Designing a nanobody against DnaA

The surface this nanobody covers is a patch of helices and loops, with hydrophobic side chains among charged and polar ones. It belongs to DnaA, the chromosomal replication initiator protein, from Actinomycetota. All structures and effects on binding described here come from computation, not experiment.

The target sequence: MELAEIKSRWNDVLDLLERENRVAWLAFFDARLVSLNESELKLSFIDAEKLSGAHNYAQVRKDSHRHALEAAIEEIFGVSIVIITE

The starting nanobody: EVQLVESGGGLVQPGGSLRLSCAASGFTLSNIVNAWYRQAPGKGRELVAGISTSGFTRYADSVKGRFTISRDNAKNTLYLQMNSLRPEDTAVYYCAAIELDEEKDYISGEYWGQGTLVTVSS

Computed backbone of the complex, before any changes:
Amino acid sequence: MELAEIKSRWNDVLDLLERENRVAWLAFFDARLVSLNESELKLSFIDAEKLSGAHNYAQVRKDSHRHALEAAIEEIFGVSIVIITE
Amino acid sequence: EVQLVESGGGLVQPGGSLRLSCAASGFTLSNIVNAWYRQAPGKGRELVAGISTSGFTRYADSVKGRFTISRDNAKNTLYLQMNSLRPEDTAVYYCAAIELDEEKDYISGEYWGQGTLVTVSS
Repeated sequence: MELAEIKSRWNDVLDLLERENRVAWLAFFDARLVSLNESELKLSFIDAEKLSGAHNYAQVRKDSHRHALEAAIEEIFGVSIVIITE
Repeated sequence: EVQLVESGGGLVQPGGSLRLSCAASGFTLSNIVNAWYRQAPGKGRELVAGISTSGFTRYADSVKGRFTISRDNAKNTLYLQMNSLRPEDTAVYYCAAIELDEEKDYISGEYWGQGTLVTVSS
């Protein structure tokens, strides 16, 4: 599987995530897909350093939220992907 | 005292344009995630566009390239510019602002407007 394949359907992944785990969706909706190496999909976030006083969404990217995203990817693509955040 | 008030809906012909506004009071829109949702008759509510606290935007595929979400922080107002409207864009449009409690890992604040009807018809 290539990174471009995941990018082409990323909105489908996010839509599924929003329906099944809205907290996880909030944590990941602004992710940028950086690379896919074997089964490891690397994400980055533009607002990871934003500390405007209201929220730090980087801290809500917990194991349970990452696992929900991984499950949504597997449902759409039929393959197991591990999310690496940075 | 917290409110979101939408305006700008109406009847428009296919190919036309509308601009929706959502004025917020009682909290600062730029401190939390803002979004536009829509609900067509007989259908579930769907996300149309979102904007992060840093201004990063995402769009549903069905509206990408036609709709633009923006926020005027000085006016505490969220906008949705809708161009090249199609009959399938007919829906009640809702603005939302969604706050996550980082410590408790749940949505701590979810604010919705009353909705504004957009009808795209010949």

Residues are numbered sequentially along each chain, not by an antibody scheme. Mutations are always in the nanobody, whose binding loops are CDR1, CDR2 and CDR3. Each design is made from, and compared with, the reference: the best design so far, initially the starting nanobody.

1. What does Ser54Asp do in CDR2? It is predicted to be deleterious. Ser54 only grazes target Ile46 and Asp47, and the mutant cannot be placed reliably on the target. A new negative charge near that aspartate may be repelled.

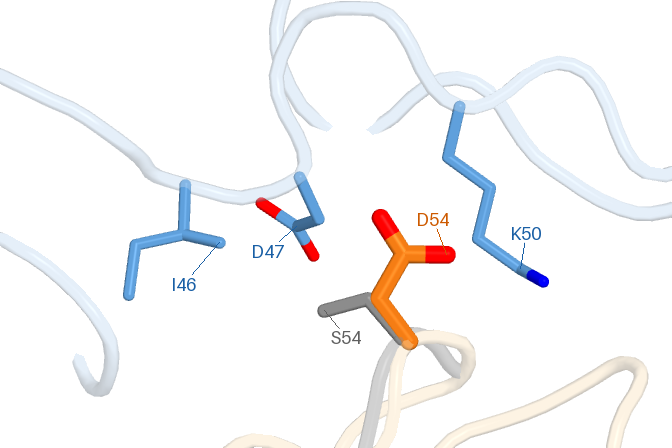
Ser54Asp is overlaid on the reference pose near target Ile46, Asp47 and Lys50, with the old side chain gray, the new orange and target residues blue. Throughout, dashed lines are the polar contacts of just the one model drawn; the text goes by what most predictions agree on, which may be fewer bonds.

2. How does Ser52Tyr+Asp105Pro+Tyr106Trp fare, spanning CDR2 and CDR3? The predicted effect is deleterious. In the reference, Ser52 rests against target Phe29, Asp105 meets target Lys62 and hydrogen-bonds to target His65, and Tyr106 brushes target Val23. Proline cannot keep that side-chain bond, and larger rings may crowd the site, but the new contacts are uncertain.

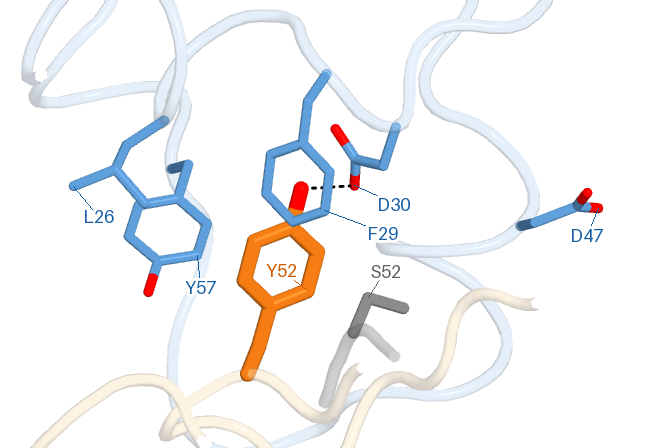
Ser52Tyr is shown with target Leu26, Phe29 and Asp30.

3. What about three larger side chains in those loops, Gly50Trp+Thr53His+Asp105Trp? Together they are predicted to be deleterious. Gly50 lightly touches target Phe29, and Thr53 skims target Asp47 and Lys50. No dependable arrangement emerges for the mutant, so crowding and the loss of Asp105's hydrogen bond are only possible causes.

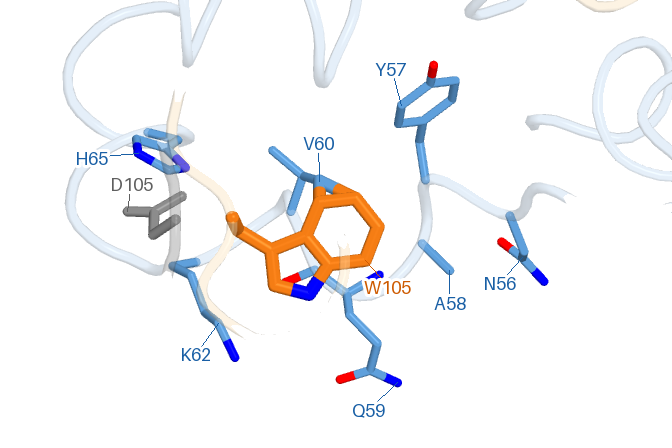
Asp105Trp appears with target Val60, Lys62 and His65.

4. Does Ser54Asn change anything? It is predicted to be neutral, so the reference stays. Asn54 lies against target Ile46 and hydrogen-bonds to its backbone and to target Asp30, while nanobody Glu99 gains a bond to target His55. These bonds may merely repay the cost of displacing water. The contrast with the similarly sized aspartate points to charge as the problem in design 1.

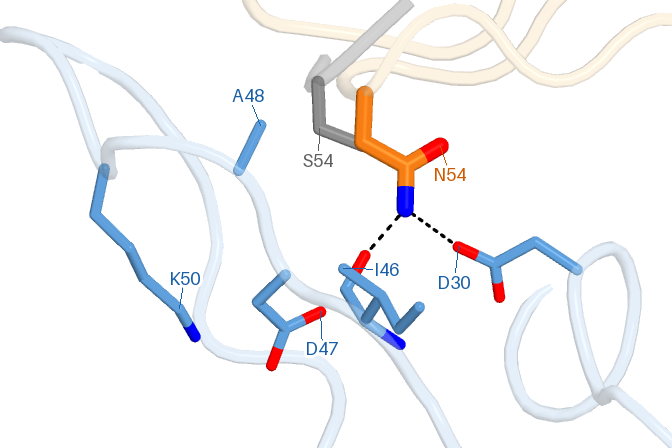
Ser54Asn is drawn with target Asp30, Ile46 and Asp47.

5. What follows from Ser52Gly+Ile98Leu+Leu100Lys? The prediction is deleterious. In the reference's CDR3, Ile98 sits against target Trp25 and Leu26, and Leu100 against target Val23. Lysine brings charge to this oily patch and glycine removes a side chain from target Phe29, but without a trustworthy mutant complex, no single cause stands out.

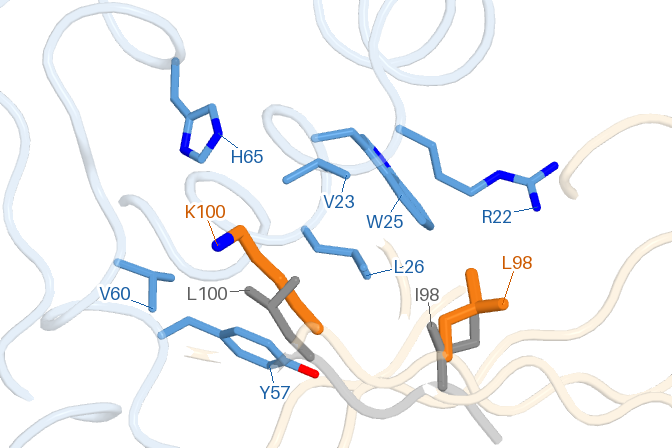
Leu100Lys+Ile98Leu is shown with target Val23, Trp25 and Leu26.

6. How much does Arg58Lys+Glu103Gln+Glu110Gln matter? It is predicted to be deleterious, with the mutant's placement unresolved. Arg58 in CDR2 leans on target Leu14 and Phe29 and hydrogen-bonds to the target backbone at Phe29 and Ala31, a network lysine may struggle to reproduce. In CDR3, Glu103 has no steady partner, but neutralizing Glu110 rules out its salt bridge to target Arg22.

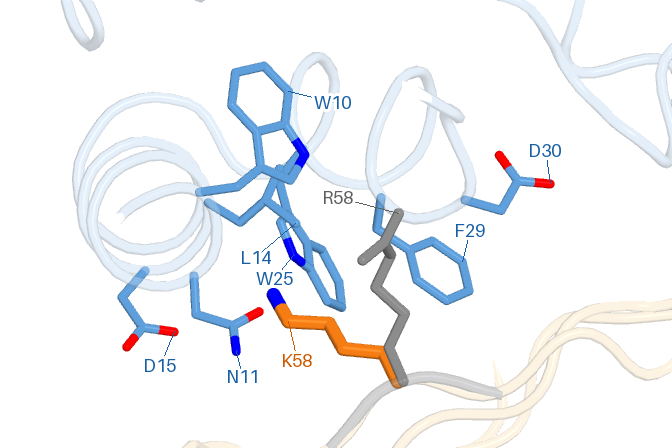
Arg58Lys is overlaid on the reference pose with target Leu14, Trp25 and Phe29.

7. What happens with Ile32Val+Glu102Ser, in CDR1 and CDR3? The pair is predicted to be beneficial and becomes the reference. Neither residue at position 32 steadily contacts the target. Glu102 lies against target His55 and Val60, whereas Ser102 only skims target Asn56, Tyr57, Gln59 and Val60. These contacts do not explain the gain.

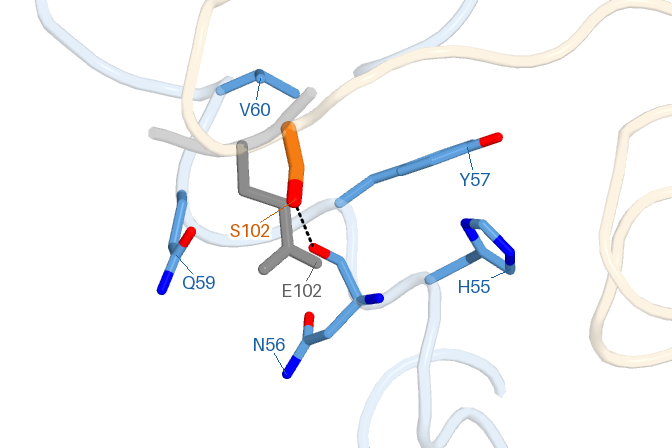
Glu102Ser appears with target His55, Tyr57 and Val60.

8. Where does Phe56Tyr+Ile107Arg lead? To a strongly deleterious prediction. Phe56 in CDR2 contacts target Asp30 and Arg32, and Ile107 in CDR3 contacts target Arg22 and Leu26. The mutant's position is uncertain, but replacing a hydrophobic side chain with a positive one beside a target arginine is a plausible cost.

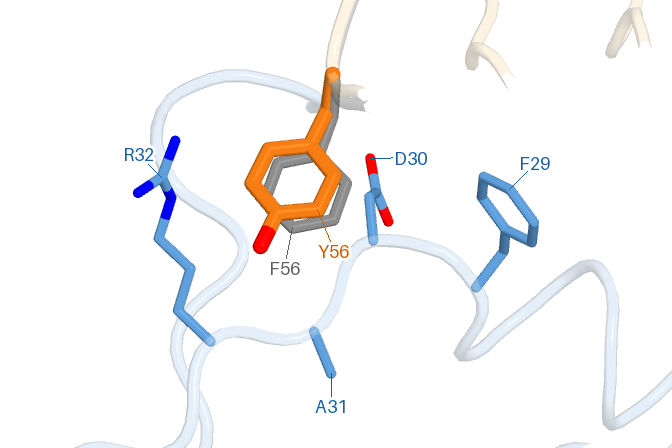
Phe56Tyr is overlaid on the reference pose with target Phe29, Asp30 and Arg32.

9. And Thr53Ser+Ser54Glu, both in CDR2? This pair is predicted to be strongly deleterious. In the current reference, Thr53 has no steady partner and Ser54 rests on target Leu51. Although the new contacts cannot be assigned, the result echoes design 1, suggesting that acids suit position 54 poorly.

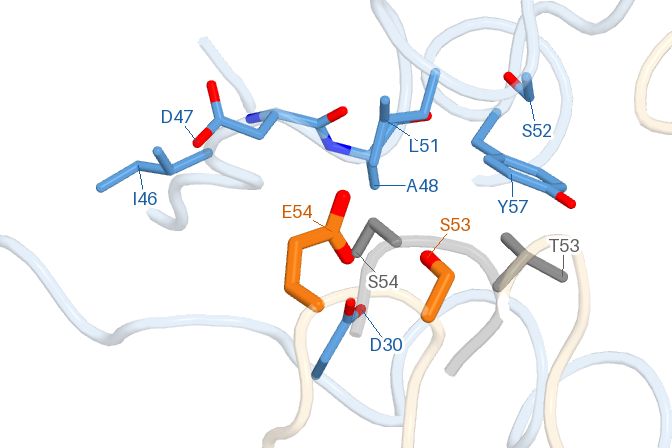
Thr53Ser+Ser54Glu is drawn with target Asp30, Asp47 and Leu51.

10. What is one methyl group worth in Gly50Ala? Its predicted effect is neutral, and it is not kept. Alanine turns a glancing contact with target Phe29 into closer packing, and nanobody Val33 and Leu47 gain contacts with target Phe29 and Trp25, respectively. There seems to be room for a methyl, but little reward.

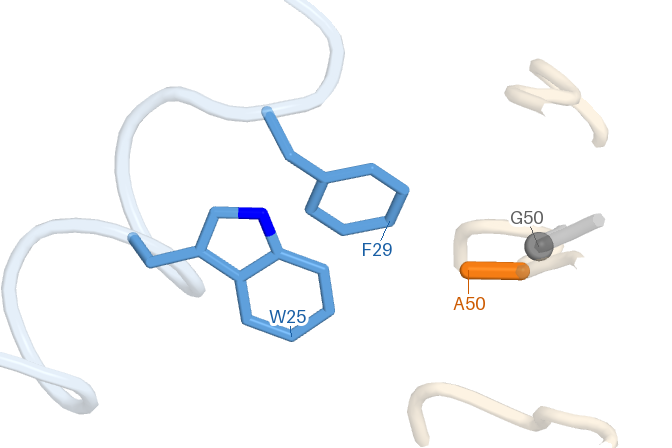
Gly50Ala is shown with target Trp25 and Phe29.

11. How does Ser54Gly+Ser102Arg+Asp105Gly compare? It is predicted to be deleterious. Arg102 settles against target Val60, but position 54 leaves target Leu51, and position 105 loses the salt bridge it makes to target Lys62 in this reference. Nanobody Ile107 also loses target Arg22. Two added glycines may loosen the loops as well.

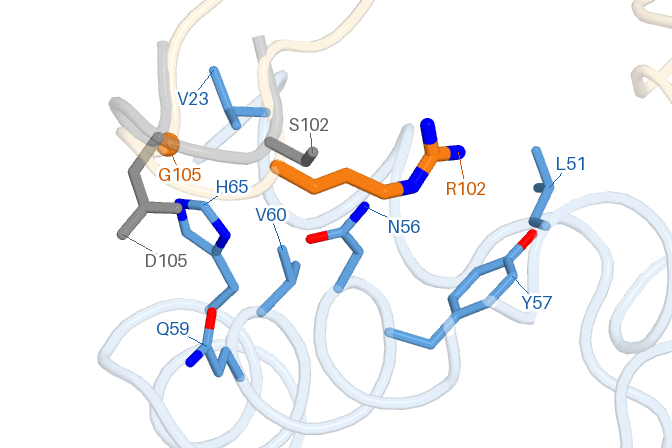
Ser102Arg+Asp105Gly appears with target Val23, Val60 and His65.

12. What if all three loops change, in Asn31His+Thr53Tyr+Asp105Trp? The computed effect is deleterious. Position 31 keeps its backbone hydrogen bond to target His55, and Tyr53 newly reaches target Ala48, His55 and Tyr57. Trp105 trades the salt bridge for packing against target Val23, Ala27, Val60, Lys62 and His65. Broader contact need not mean a better fit.

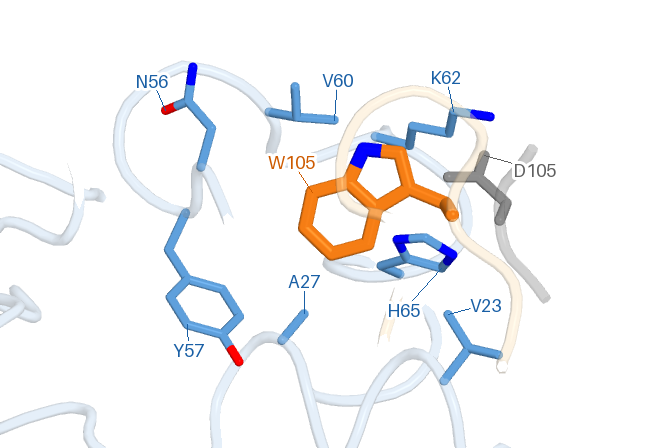
Asp105Trp is drawn with target Val23, Ala27, Lys62 and His65.

13. Does shortening a CDR3 side chain with Ile98Val matter? The mutation is predicted to be deleterious. Isoleucine reaches both Trp25 and Leu26 of the target, while valine retains only Leu26. The missing carbon probably leaves this hydrophobic patch less well filled.

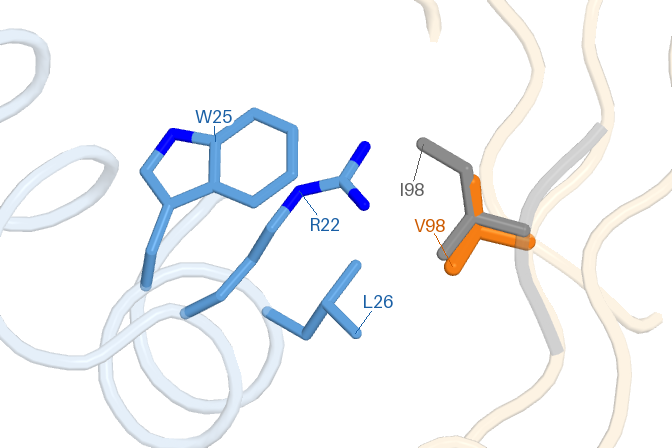
Ile98Val is shown with target Arg22, Trp25 and Leu26.

14. What does Asp105Tyr do alone? The prediction is deleterious. Tyrosine lacks the charge for aspartate's salt bridge to target Lys62, and the mutant finds no reliable placement. Either lost charge or added bulk could be responsible.

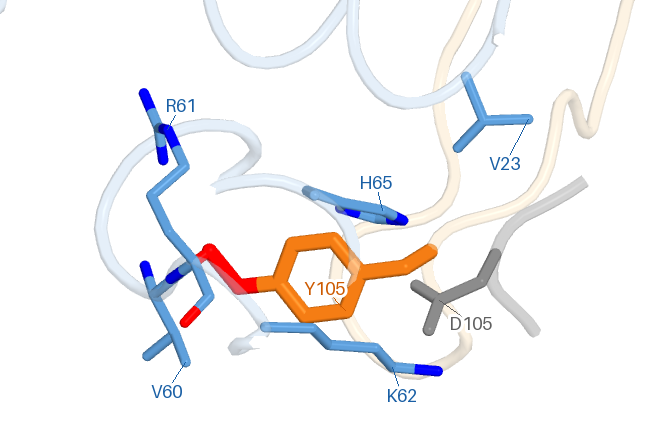
Asp105Tyr appears with target Val60, Lys62 and His65.

15. How about Leu100Phe+Asp105Val in CDR3? A strongly deleterious effect is predicted. Leu100 nestles among target Val23, Leu26, Tyr57 and Val60, and Asp105 pairs with target Lys62. Valine cannot preserve that charge pairing, but the mutant's contacts are unresolved and phenylalanine's share is unknown.

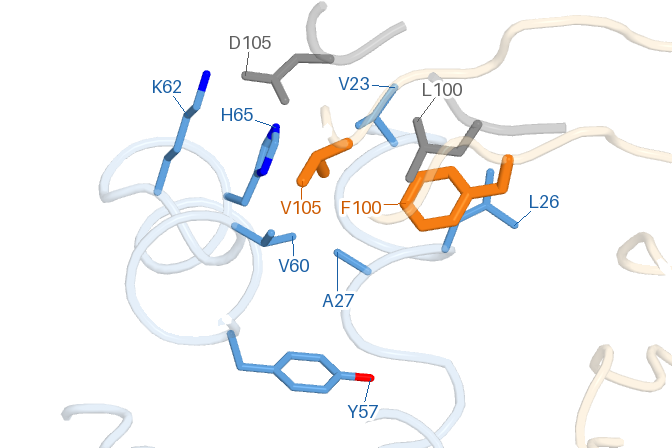
Leu100Phe+Asp105Val is drawn with target Val23, Leu26, Tyr57 and Lys62.

16. What comes of Asn31Ile in CDR1? It is predicted to be beneficial and joins Ile32Val+Glu102Ser in the reference. A backbone hydrogen bond to target His55 gives way to packing against that residue. A nonpolar side chain may suit the histidine's flat ring.

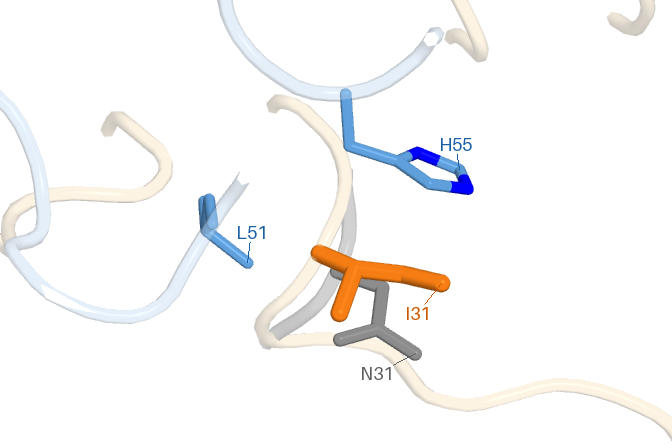
Asn31Ile is shown with target Leu51 and His55.

17. What does Phe56Gly+Leu100Tyr+Ser102Glu bring? The set is predicted to be strongly beneficial and gives a new reference. Where Phe56 presses on target Asp30, Gly56 only grazes the surface. Tyr100 keeps just target Val23 from leucine's partners. Ser102, by now hydrogen-bonded to target Gln59 and the backbone of target Gly53, Ala54 and Asn56, reverts to glutamate, which meets target Val60 and bonds through its own backbone to target Lys62. Nanobody Val33 and Leu47 gain target Phe29 and Trp25, respectively, while Ile98 loses that tryptophan. The interface may be settling differently, and no one mutation can take the credit.

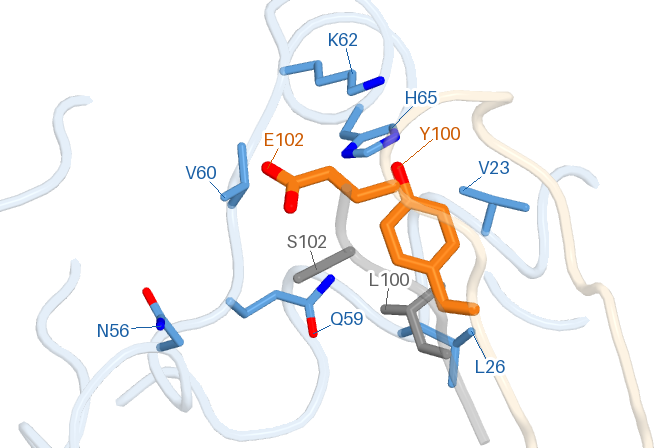
Leu100Tyr+Ser102Glu appears with target Val23, Val60 and Lys62.

18. What difference does one extra carbon make in Asp105Glu? It is predicted to be strongly deleterious. Glu105 stays against target Lys62 and forms a salt bridge with it, but aspartate's hydrogen bond to target His65 disappears. With the charge unchanged, reach and geometry appear to be decisive.

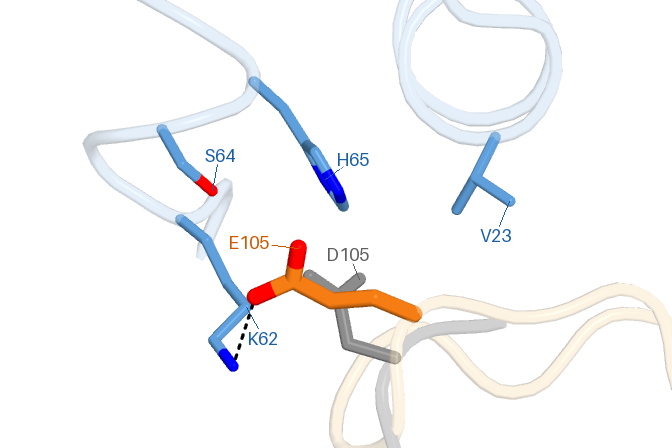
Asp105Glu is drawn with target Lys62, Ser64 and His65.

The best overall is design 17, predicted to be far better than the start. It carries Asn31Ile+Ile32Val+Phe56Gly+Leu100Tyr, with position 102 back at its original glutamate.

Its sequence: EVQLVESGGGLVQPGGSLRLSCAASGFTLSIVVNAWYRQAPGKGRELVAGISTSGGTRYADSVKGRFTISRDNAKNTLYLQMNSLRPEDTAVYYCAAIEYDEEKDYISGEYWGQGTLVTVSS

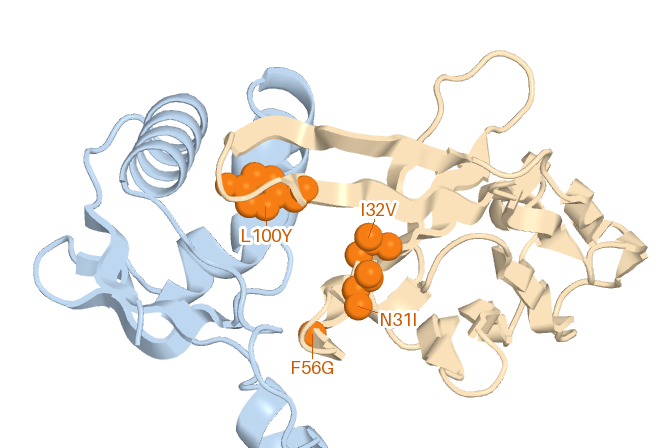
The final complex shows the target in pale blue and the nanobody in pale orange, with side chains that differ from the start as orange spheres.

What, then, does this target want? The predictions favor hydrophobic cover for target Val23, Trp25, Leu26 and Phe29, supplied by nanobody Val33, Leu47, Ile98, Tyr100 and Ile107. Polar partners complete the interface: nanobody Arg58 bonds to the target backbone, Tyr37 to target Glu18 and Arg22, Glu110 to target Arg22, Ser52 to target Asp30, and Asp61 to target Asn11, though none is tested alone.

Single mutations give the clearest guidance, with predictions favoring isoleucine at nanobody positions 31 and 98 and a short acid, aspartate, at 105. They argue against an acid at 54, a shorter side chain at 98, and even glutamate at 105. More tentatively, combined mutations warn against bulky rings at 50 and 52 and positive charge at 100 and 107. Extra contacts alone do not ensure better predicted binding.